# Minibinder substitutions against a dipicolinate synthase subunit A domain

The surface this binder covers combines hydrophobic patches on helices and strands with loops bearing prolines and charged side chains. It belongs to the dipicolinate synthase subunit A N-terminal domain-containing protein from Eubacteriales.

Target sequence: MEPMERERNVWVAGGDLRQRALARLLREDGHTVHIAGLEGEGLEPEPIGPGLALAHCVILPLPVTRQEGVLHTPLSRETVELSRLLDYMEPGQILCGGLVSPAVREAGEKRGLLVFDYYAREECMVANAVPTAEAVGPTKKKAPGSGESLGR

Starting binder, 92 residues: SFEDFELLDDVIFPQPDGSVVEIAFYRDENGNIIARILYYPPGADPDDKDAYVDEEVHEITQEEYDQAVKEITQSDLVNDIRQFLKNREGLN

Backbone model:
């Protein structure tokens, strides 16, 4: 029997194509993956609910929100209030998101959650390369005043 | 207005200098794929969708979109999160 590692209950809530790819890869790794606020072939999304309390980790998108209090769900018609998602979680659970604002971190920590920012250099290594010009066509490669290309 | 187009994806790329590049992909009313690229200066509020200081808009082909999706989904971000979970599992 191949030990595809210990099964872990993971929720992937919201996000873009990166979170879709992540959810599929986590299933290949042997995790039990629940998906909310994120649609795609074979994903089988479900509403947020009491099952969140069983997760070893809840993965949030990058950024966690694009509207105050609302989970970033560009690939779903579902609107997910972040506070409602967090209210289903229990102290000691892991909450891992990208560009976790002070407000989101406070909301998680007030509930006793272990909050990680997978964008932050101190907490997680993240490659932030912009796709190449041949993949997206002509692009400005940097923010004004930055002085360097964004295509690394 | 982009508000009337179907949003295909909206991806944020934080940069080492604190700036942010956002790429939003849309399908317009004629079925064309549009890549909108927004440039945010360091320190911009990530919840403020109007904080960008520059914008590019490109009509792209299906092949170009498919390649961008491949690069986005094979990015180190996805693999780093996957490894983070694996490391916490394997450590204890």
């Amino acid at each position: 029997m191949e030990p595809m590692e210990r099964e872990r209950n993971v929720w992937v809530a919201g996000g873009d194509l990166r979170q879709r790819a992540l959810a599929r890869l986590l299933r290949e790794d042997g995790h039990t993956v629940h998906i909310a606020g994120l649609e795609g072939e074979g994903l089988e999304p479900e509403p947020i609910g009491p099952g969140l309390a069983l997760a070893h980790c809840v993965i949030l998108p990058l950024p966690v929100t694009r509207q105050e209090g609302v989970l970033h769900t560009p690939l779903s018609r579902e609107t997910v209030e972040l506070s409602r998602l967090l209210d289903y979680m229990e102290p000691g659970q892991i909450l891992c998101g990208g560009l976790v604002s002070p407000a989101v971190r406070e909301a998680g920590e007030k509930r006793g959650l272990l909050v990680f920012d997978y964008y932050a250099r101190e907490e997680c290594m993240v490659a932030n390369a912009v796709p190449t010009a041949e993949a997206v066509g002509p692009t400005k490669k940097k923010a004004p005043g930055s002085g360097e290309s964004l295509g690394r | 207005s982009f508000e009337d187009f179907e949003l295909l994806d909206d991806v944020i790329f934080p940069q080492p200098d604190g700036s942010v590049v956002e790429i939003a992909f849309y399908r317009d009313e004629n079925g064309n794929i549009i890549a909108r690229i927004l440039y945010y200066p360091p320190g911009a509020d990530p919840d403020d969708k109007d904080a960008y200081v520059d914008e590019e808009v490109h009509e792209i082909t299906q092949e170009e979109y498919d390649q961008a999706v491949k690069e986005i989904t094979q990015s180190d971000l996805v693999n780093d999160i996957r490894q983070f979970l694996k490391n916490r599992e394997g450590l204890n």

All structures and effects described here are computed predictions, plausible but untested by experiment.

The binder's first strand runs past target Leu17, Arg18, Pro63 and Arg66. Its first helix touches target Leu17 and Pro131, while its second covers a patch including target Leu22, Leu26 and Phe116. Each step alters the best design so far, called the parent, and is compared with it.

## 1. Proline 46 to leucine

With proline 46 changed to leucine, predicted affinity for the target goes up. This loop proline only grazes target Arg66, whereas leucine packs against it and makes a backbone hydrogen bond to it. Removing proline's ring may free the loop to approach the arginine. Binder Glu89 also gains a hydrogen bond to target His31. This variant becomes the parent.

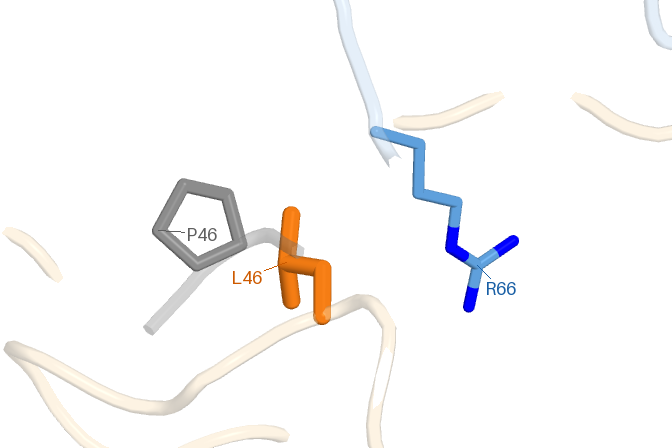
Proline 46 to leucine beside target Arg66, with the old side chain gray, the new one orange and target residues blue. Only one of the repeated predictions is pictured each time, with dashes for its possible hydrogen bonds; a bond that most other predictions lack is treated as absent in the text.

## 2. Valine 11 to alanine and isoleucine 60 to valine

Should valine 11 to alanine and isoleucine 60 to valine be adopted, the target is expected to be held more weakly. Binder Val11 rests against target Asp16, Leu17 and Arg18, a patch alanine scarcely reaches. Shortening binder Ile60 removes its contact with target Val136. Lost packing is the likely cost, though neither strand position can be blamed separately. The parent stays.

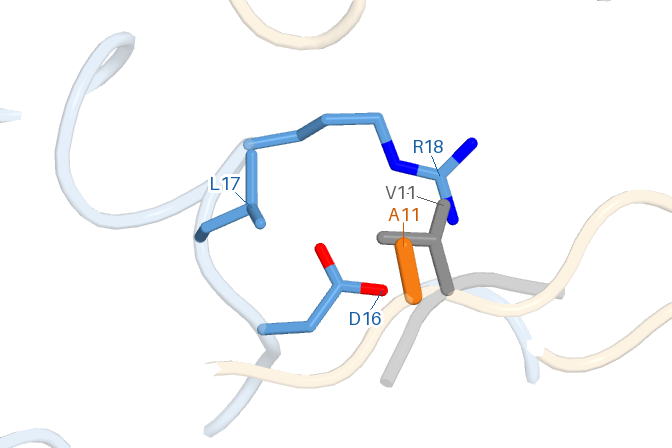
Valine 11 to alanine, with target Asp16, Leu17 and Arg18.

## 3. Isoleucine 12 to phenylalanine

There is reason to expect that isoleucine 12 to phenylalanine makes binding much stronger. Both residues, in the first strand, touch target Pro63 and Arg66 and make a backbone hydrogen bond to target Arg18. The pose shifts, however: binder Leu7 reaches target Pro74, and binder Asp9 trades a salt bridge with target Arg20 for a hydrogen bond to the backbone of target Leu17.

The larger, flat ring may fill this site better, although some packing is lost elsewhere and the contacts alone do not explain so large a gain. The substitution is carried forward.

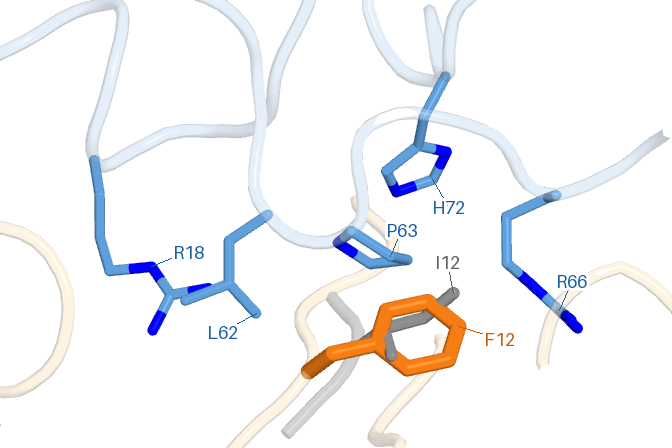
Isoleucine 12 to phenylalanine, among target Arg18, Leu62, Pro63, Arg66 and His72.

## 4. Glutamate 89 to alanine

Once glutamate 89 to alanine is introduced, predicted binding is neither tighter nor weaker. In the second helix, glutamate forms salt bridges with target Arg6 and Arg8. Alanine instead touches target Ile94 and makes a backbone hydrogen bond to target His56. These contacts may offset the lost charge pairs. The parent is unchanged.

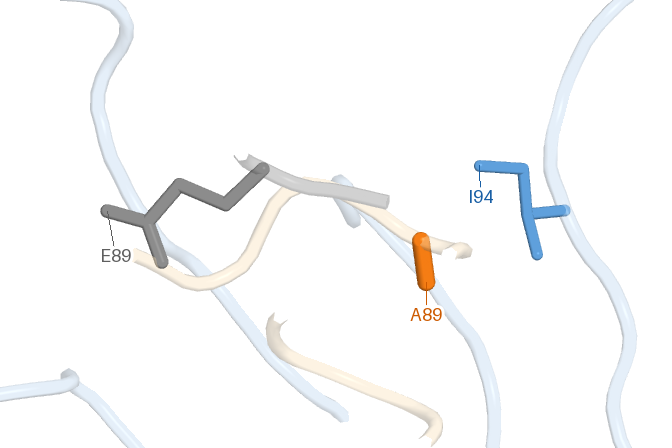
Glutamate 89 to alanine near target Ile94, with the old binder overlaid on the new pose.

## 5. Threonine 73 to glutamate

Under the threonine 73 to glutamate substitution, computed affinity holds steady. This first-helix position keeps touching target Ala21 but exchanges packing on target Leu17 for a salt bridge with target Arg20. Surface salt bridges often add little because water already stabilizes both charges, which may apply here. The parent keeps threonine.

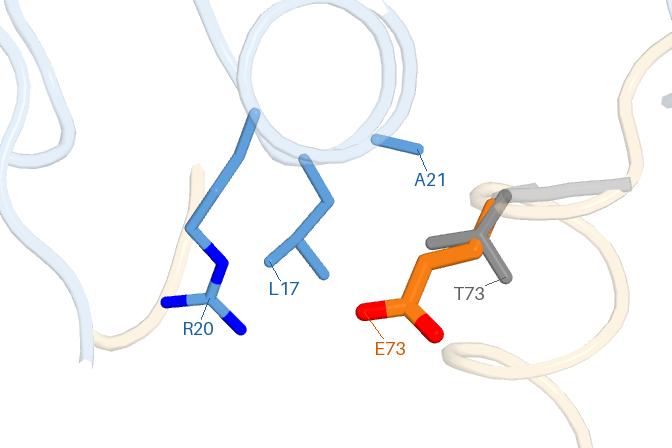
Threonine 73 to glutamate, with target Leu17, Arg20 and Ala21.

## 6. Glutamine 15 to histidine

Should glutamine 15 be changed to histidine, the target is predicted to be held about as tightly. Glutamine, in the first strand, brushes target Tyr119, Asn128 and Val130. Histidine settles against that valine, apparently too modest a gain to matter, and is not retained.

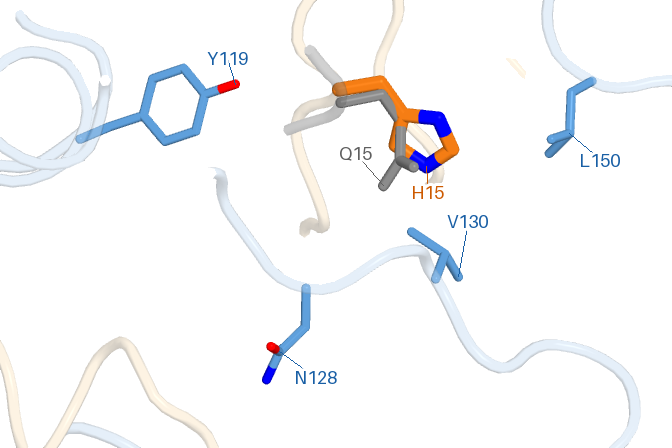
Glutamine 15 to histidine, with target Tyr119, Asn128, Val130 and Leu150.

## 7. Glutamate 71 to aspartate

Glutamate 71 to aspartate can be expected to make binding neither stronger nor weaker. In the parent, this first-helix glutamate only skims target Val130 and Pro131, and the shorter aspartate makes no lasting contact. There is probably little to lose. Glutamate stays.

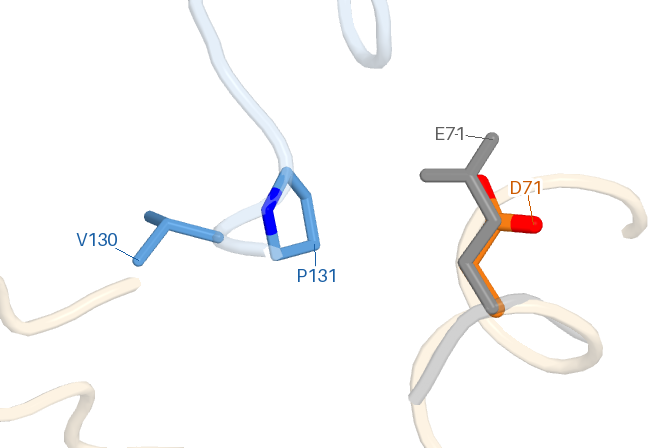
Glutamate 71 to aspartate, with target Val130 and Pro131.

## 8. Glutamine 15 to tyrosine

Once glutamine 15 to tyrosine is introduced, modelled binding remains about the same. Like histidine, tyrosine replaces glancing contacts with packing against target Val130. The pose shifts, and binder Lys49 leaves target Arg66. Together with step 6, this suggests that a ring here offers little net benefit. The parent stands.

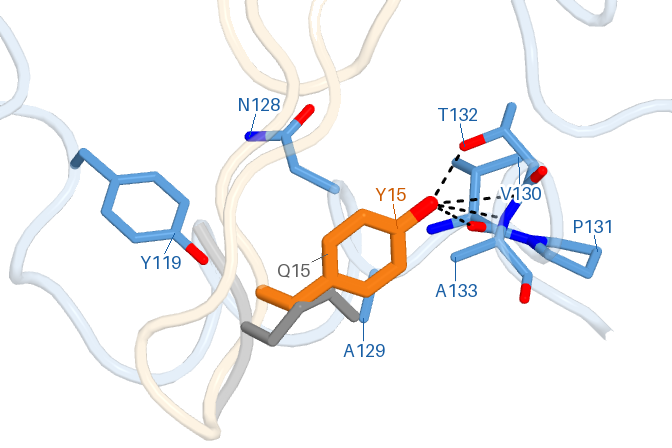
Glutamine 15 to tyrosine, with target Tyr119 and the stretch from Asn128 to Ala133.

## 9. Aspartate 9 to serine and valine 53 to isoleucine

Under aspartate 9 to serine and valine 53 to isoleucine, predicted affinity is essentially unchanged. Binder Asp9 touches target Asp16, Leu17 and Leu75 and hydrogen-bonds to the backbone of that Leu17. Serine keeps only the packing on Leu17, but removes a negative charge close to target Asp16, so relief may balance loss. Binder position 53, in the fourth strand, has no stable target contact either way. Neither substitution is kept.

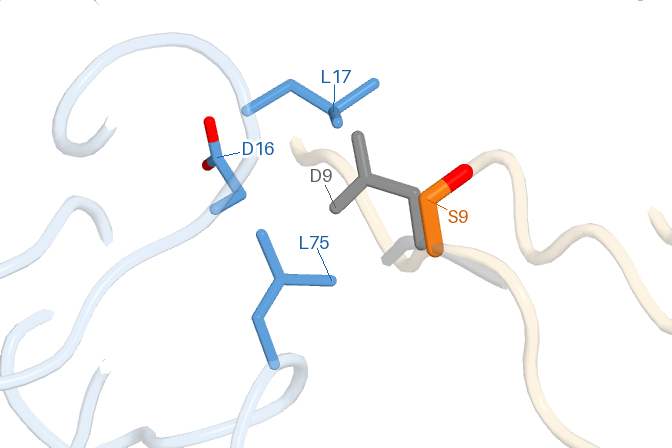
Aspartate 9 to serine, with target Asp16, Leu17 and Leu75.

## 10. Aspartate 9 to tyrosine

Should aspartate 9 to tyrosine be adopted, the computed hold on the target stays about equal. Tyrosine lies against target Leu17, Pro74 and Leu75, giving up both the hydrogen bond and the like-charge pairing. Binder Leu7 and Asp10 lose their packing on target Pro74, so the ring may mostly redistribute contact. The parent retains aspartate.

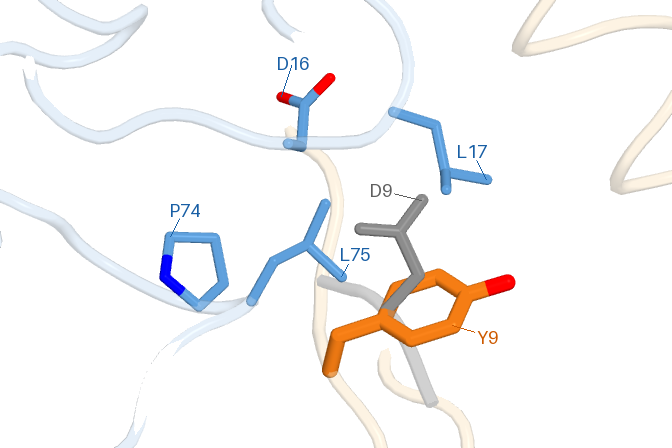
Aspartate 9 to tyrosine, with target Asp16, Leu17, Pro74 and Leu75.

## 11. Valine 69 to alanine and glutamate 89 to alanine

There is reason to expect that valine 69 to alanine with glutamate 89 to alanine makes binding stronger. In the first helix, binder Ala69 barely reaches target Leu17, where valine packs. Binder Ala89 again exchanges salt bridges for contacts with target His56 and Ile94. The pose shifts, bringing binder Phe13 and Pro14 against target Asn128 and binder Gln67 against target Ala133, while binder Thr73 leaves target Leu17 and Ala21.

Since binder Ala89 alone is neutral in step 4, the smaller residue at 69 may let the binder settle differently. Whether it would help alone is untested. Both substitutions enter the parent.

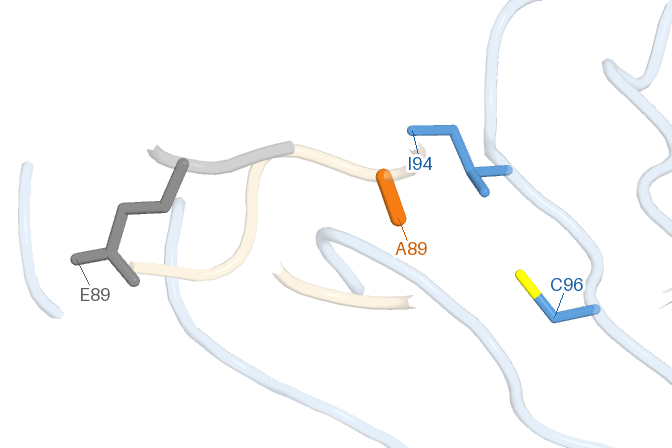
Glutamate 89 to alanine near target Ile94 and Cys96, with the old binder overlaid on the new pose.

## 12. Phenylalanine 25 to tyrosine

Once phenylalanine 25 to tyrosine is introduced, the design is predicted to bind about as well as its parent. The second-strand phenylalanine packs against target Val136, whereas tyrosine only grazes target Pro131. Binder Gln67 also loses target Ala133. These contacts seem to contribute little. Tyrosine is not carried forward.

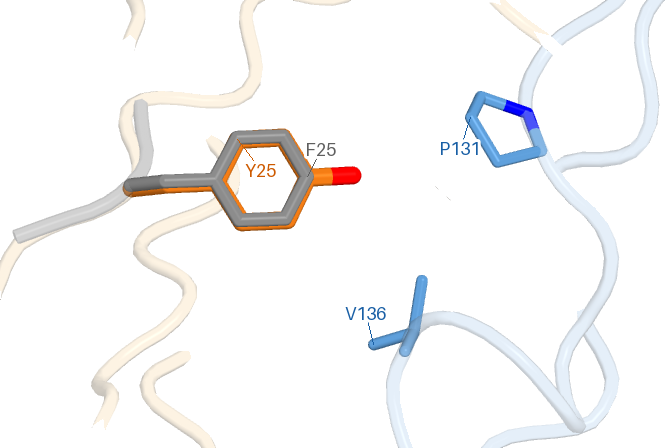
Phenylalanine 25 to tyrosine, with target Pro131 and Val136.

## 13. Glutamate 64 to aspartate and arginine 82 to aspartate

Under glutamate 64 to aspartate and arginine 82 to aspartate, modelled affinity holds steady. Binder position 64, in the first helix, loosens its contact with target Ala135. Position 82, in the second, still touches target Leu25, but its salt bridge with target Asp29 becomes a like-charge encounter. Binder Lys86 now pairs with that aspartate, perhaps cushioning the reversal. The parent takes neither substitution.

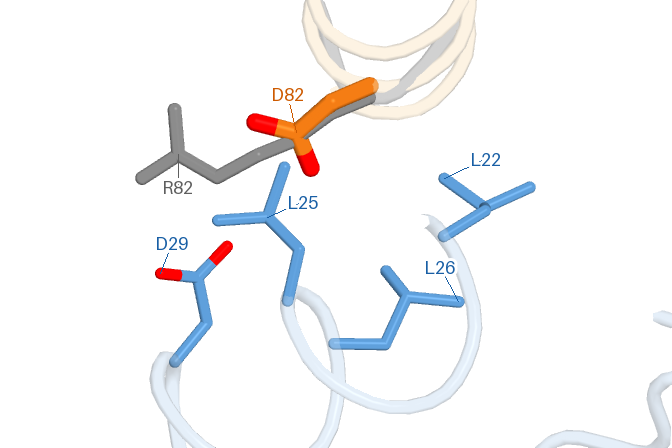
Arginine 82 to aspartate, with target Leu22, Leu25, Leu26 and Asp29.

## 14. Aspartate 10 to histidine

Should aspartate 10 to histidine be adopted, the target is predicted to be held far more weakly. Both residues touch target His72 and Pro74, but the backbone hydrogen bond to that histidine disappears. Neighboring binder Asp9 also loses packing on target Asp16 and Leu75. The bulkier ring may unseat this part of the first strand, and losing a negative charge near target Arg66 could add to the cost. Aspartate stays.

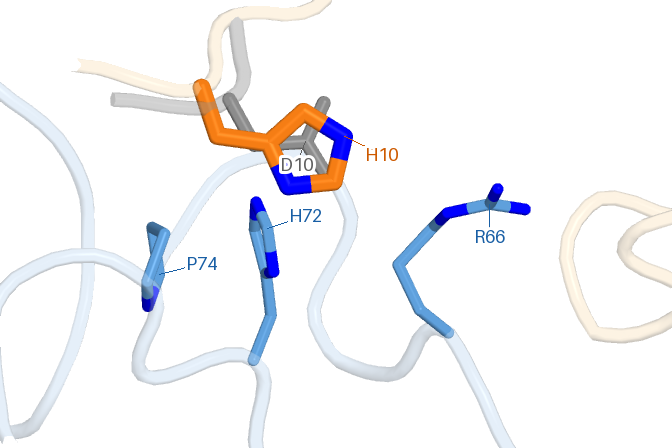
Aspartate 10 to histidine, with target Arg66, His72 and Pro74.

## 15. Leucine 7 to lysine

Leucine 7 to lysine is expected to leave binding neither stronger nor weaker. Either residue at this first-strand position rests on target Pro74, so lysine's hydrocarbon stem can probably stand in for leucine. The parent keeps leucine.

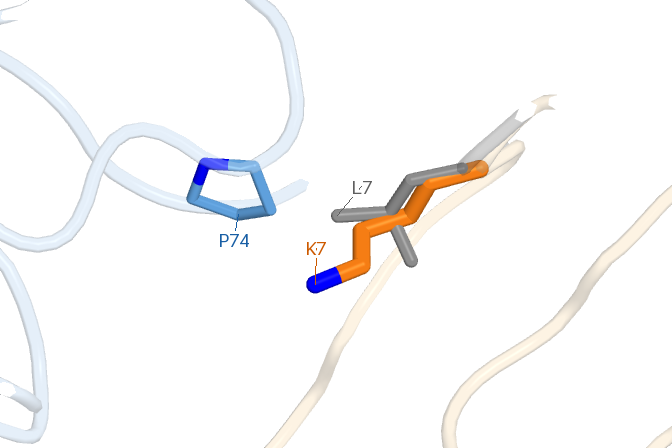
Leucine 7 to lysine, beside target Pro74.

## 16. Aspartate 47 to glutamate

Once aspartate 47 to glutamate is introduced, computed binding is much as before. Both loop residues hydrogen-bond to target Thr65 and touch target Arg66 and Gln67. Glutamate adds packing on the threonine but loses a hydrogen bond to the glutamine's backbone, while binder Tyr40 and Lys49 release target Arg66. New packing elsewhere, including by binder Leu91, may compensate. The parent is retained.

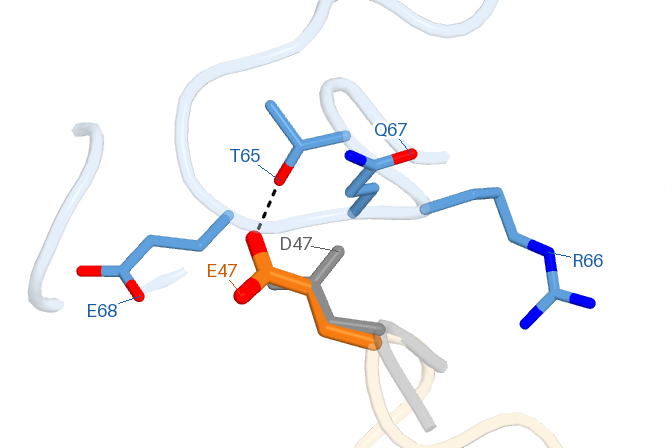
Aspartate 47 to glutamate, with target Thr65, Arg66, Gln67 and Glu68.

## The resulting design and what the target favors

The best design overall comes from step 11 and is predicted to bind far better than the start. It carries isoleucine 12 to phenylalanine, proline 46 to leucine, valine 69 to alanine and glutamate 89 to alanine.

Final sequence: SFEDFELLDDVFFPQPDGSVVEIAFYRDENGNIIARILYYPPGADLDDKDAYVDEEVHEITQEEYDQAAKEITQSDLVNDIRQFLKNRAGLN

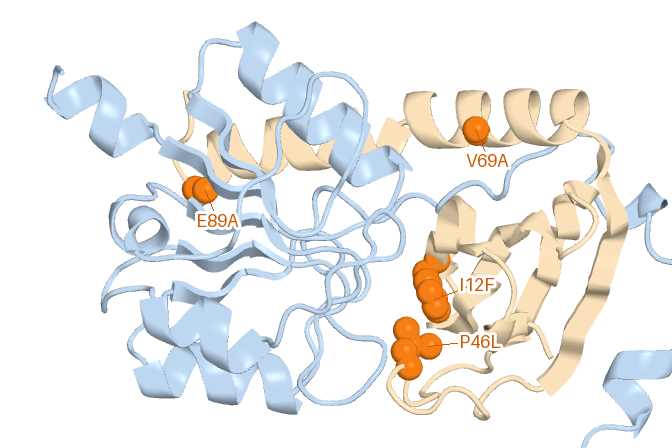
The final complex, with the target pale blue, the binder pale orange and side chains that differ from the start as orange spheres.

The predictions favor a closely fitted first strand: aspartate at binder position 10 beside target His72, an aromatic ring at 12 against target Pro63 and Arg66, and leucine rather than proline in the nearby loop at 46. Binder Phe13 and Pro14 extend the interface around target Asn128, and binder Val78, Ile81, Phe84 and Leu85 cover the hydrophobic patch, though none of these is varied. Small side chains at binder positions 69 and 89 are favored together.

Binder positions 7, 9, 15, 25, 47, 71 and 73 tolerate the alternatives tried, without predicted gain from the added rings or charges. The predictions argue against histidine at binder position 10, and against trimming the branched hydrophobic side chains at 11 and 60 together.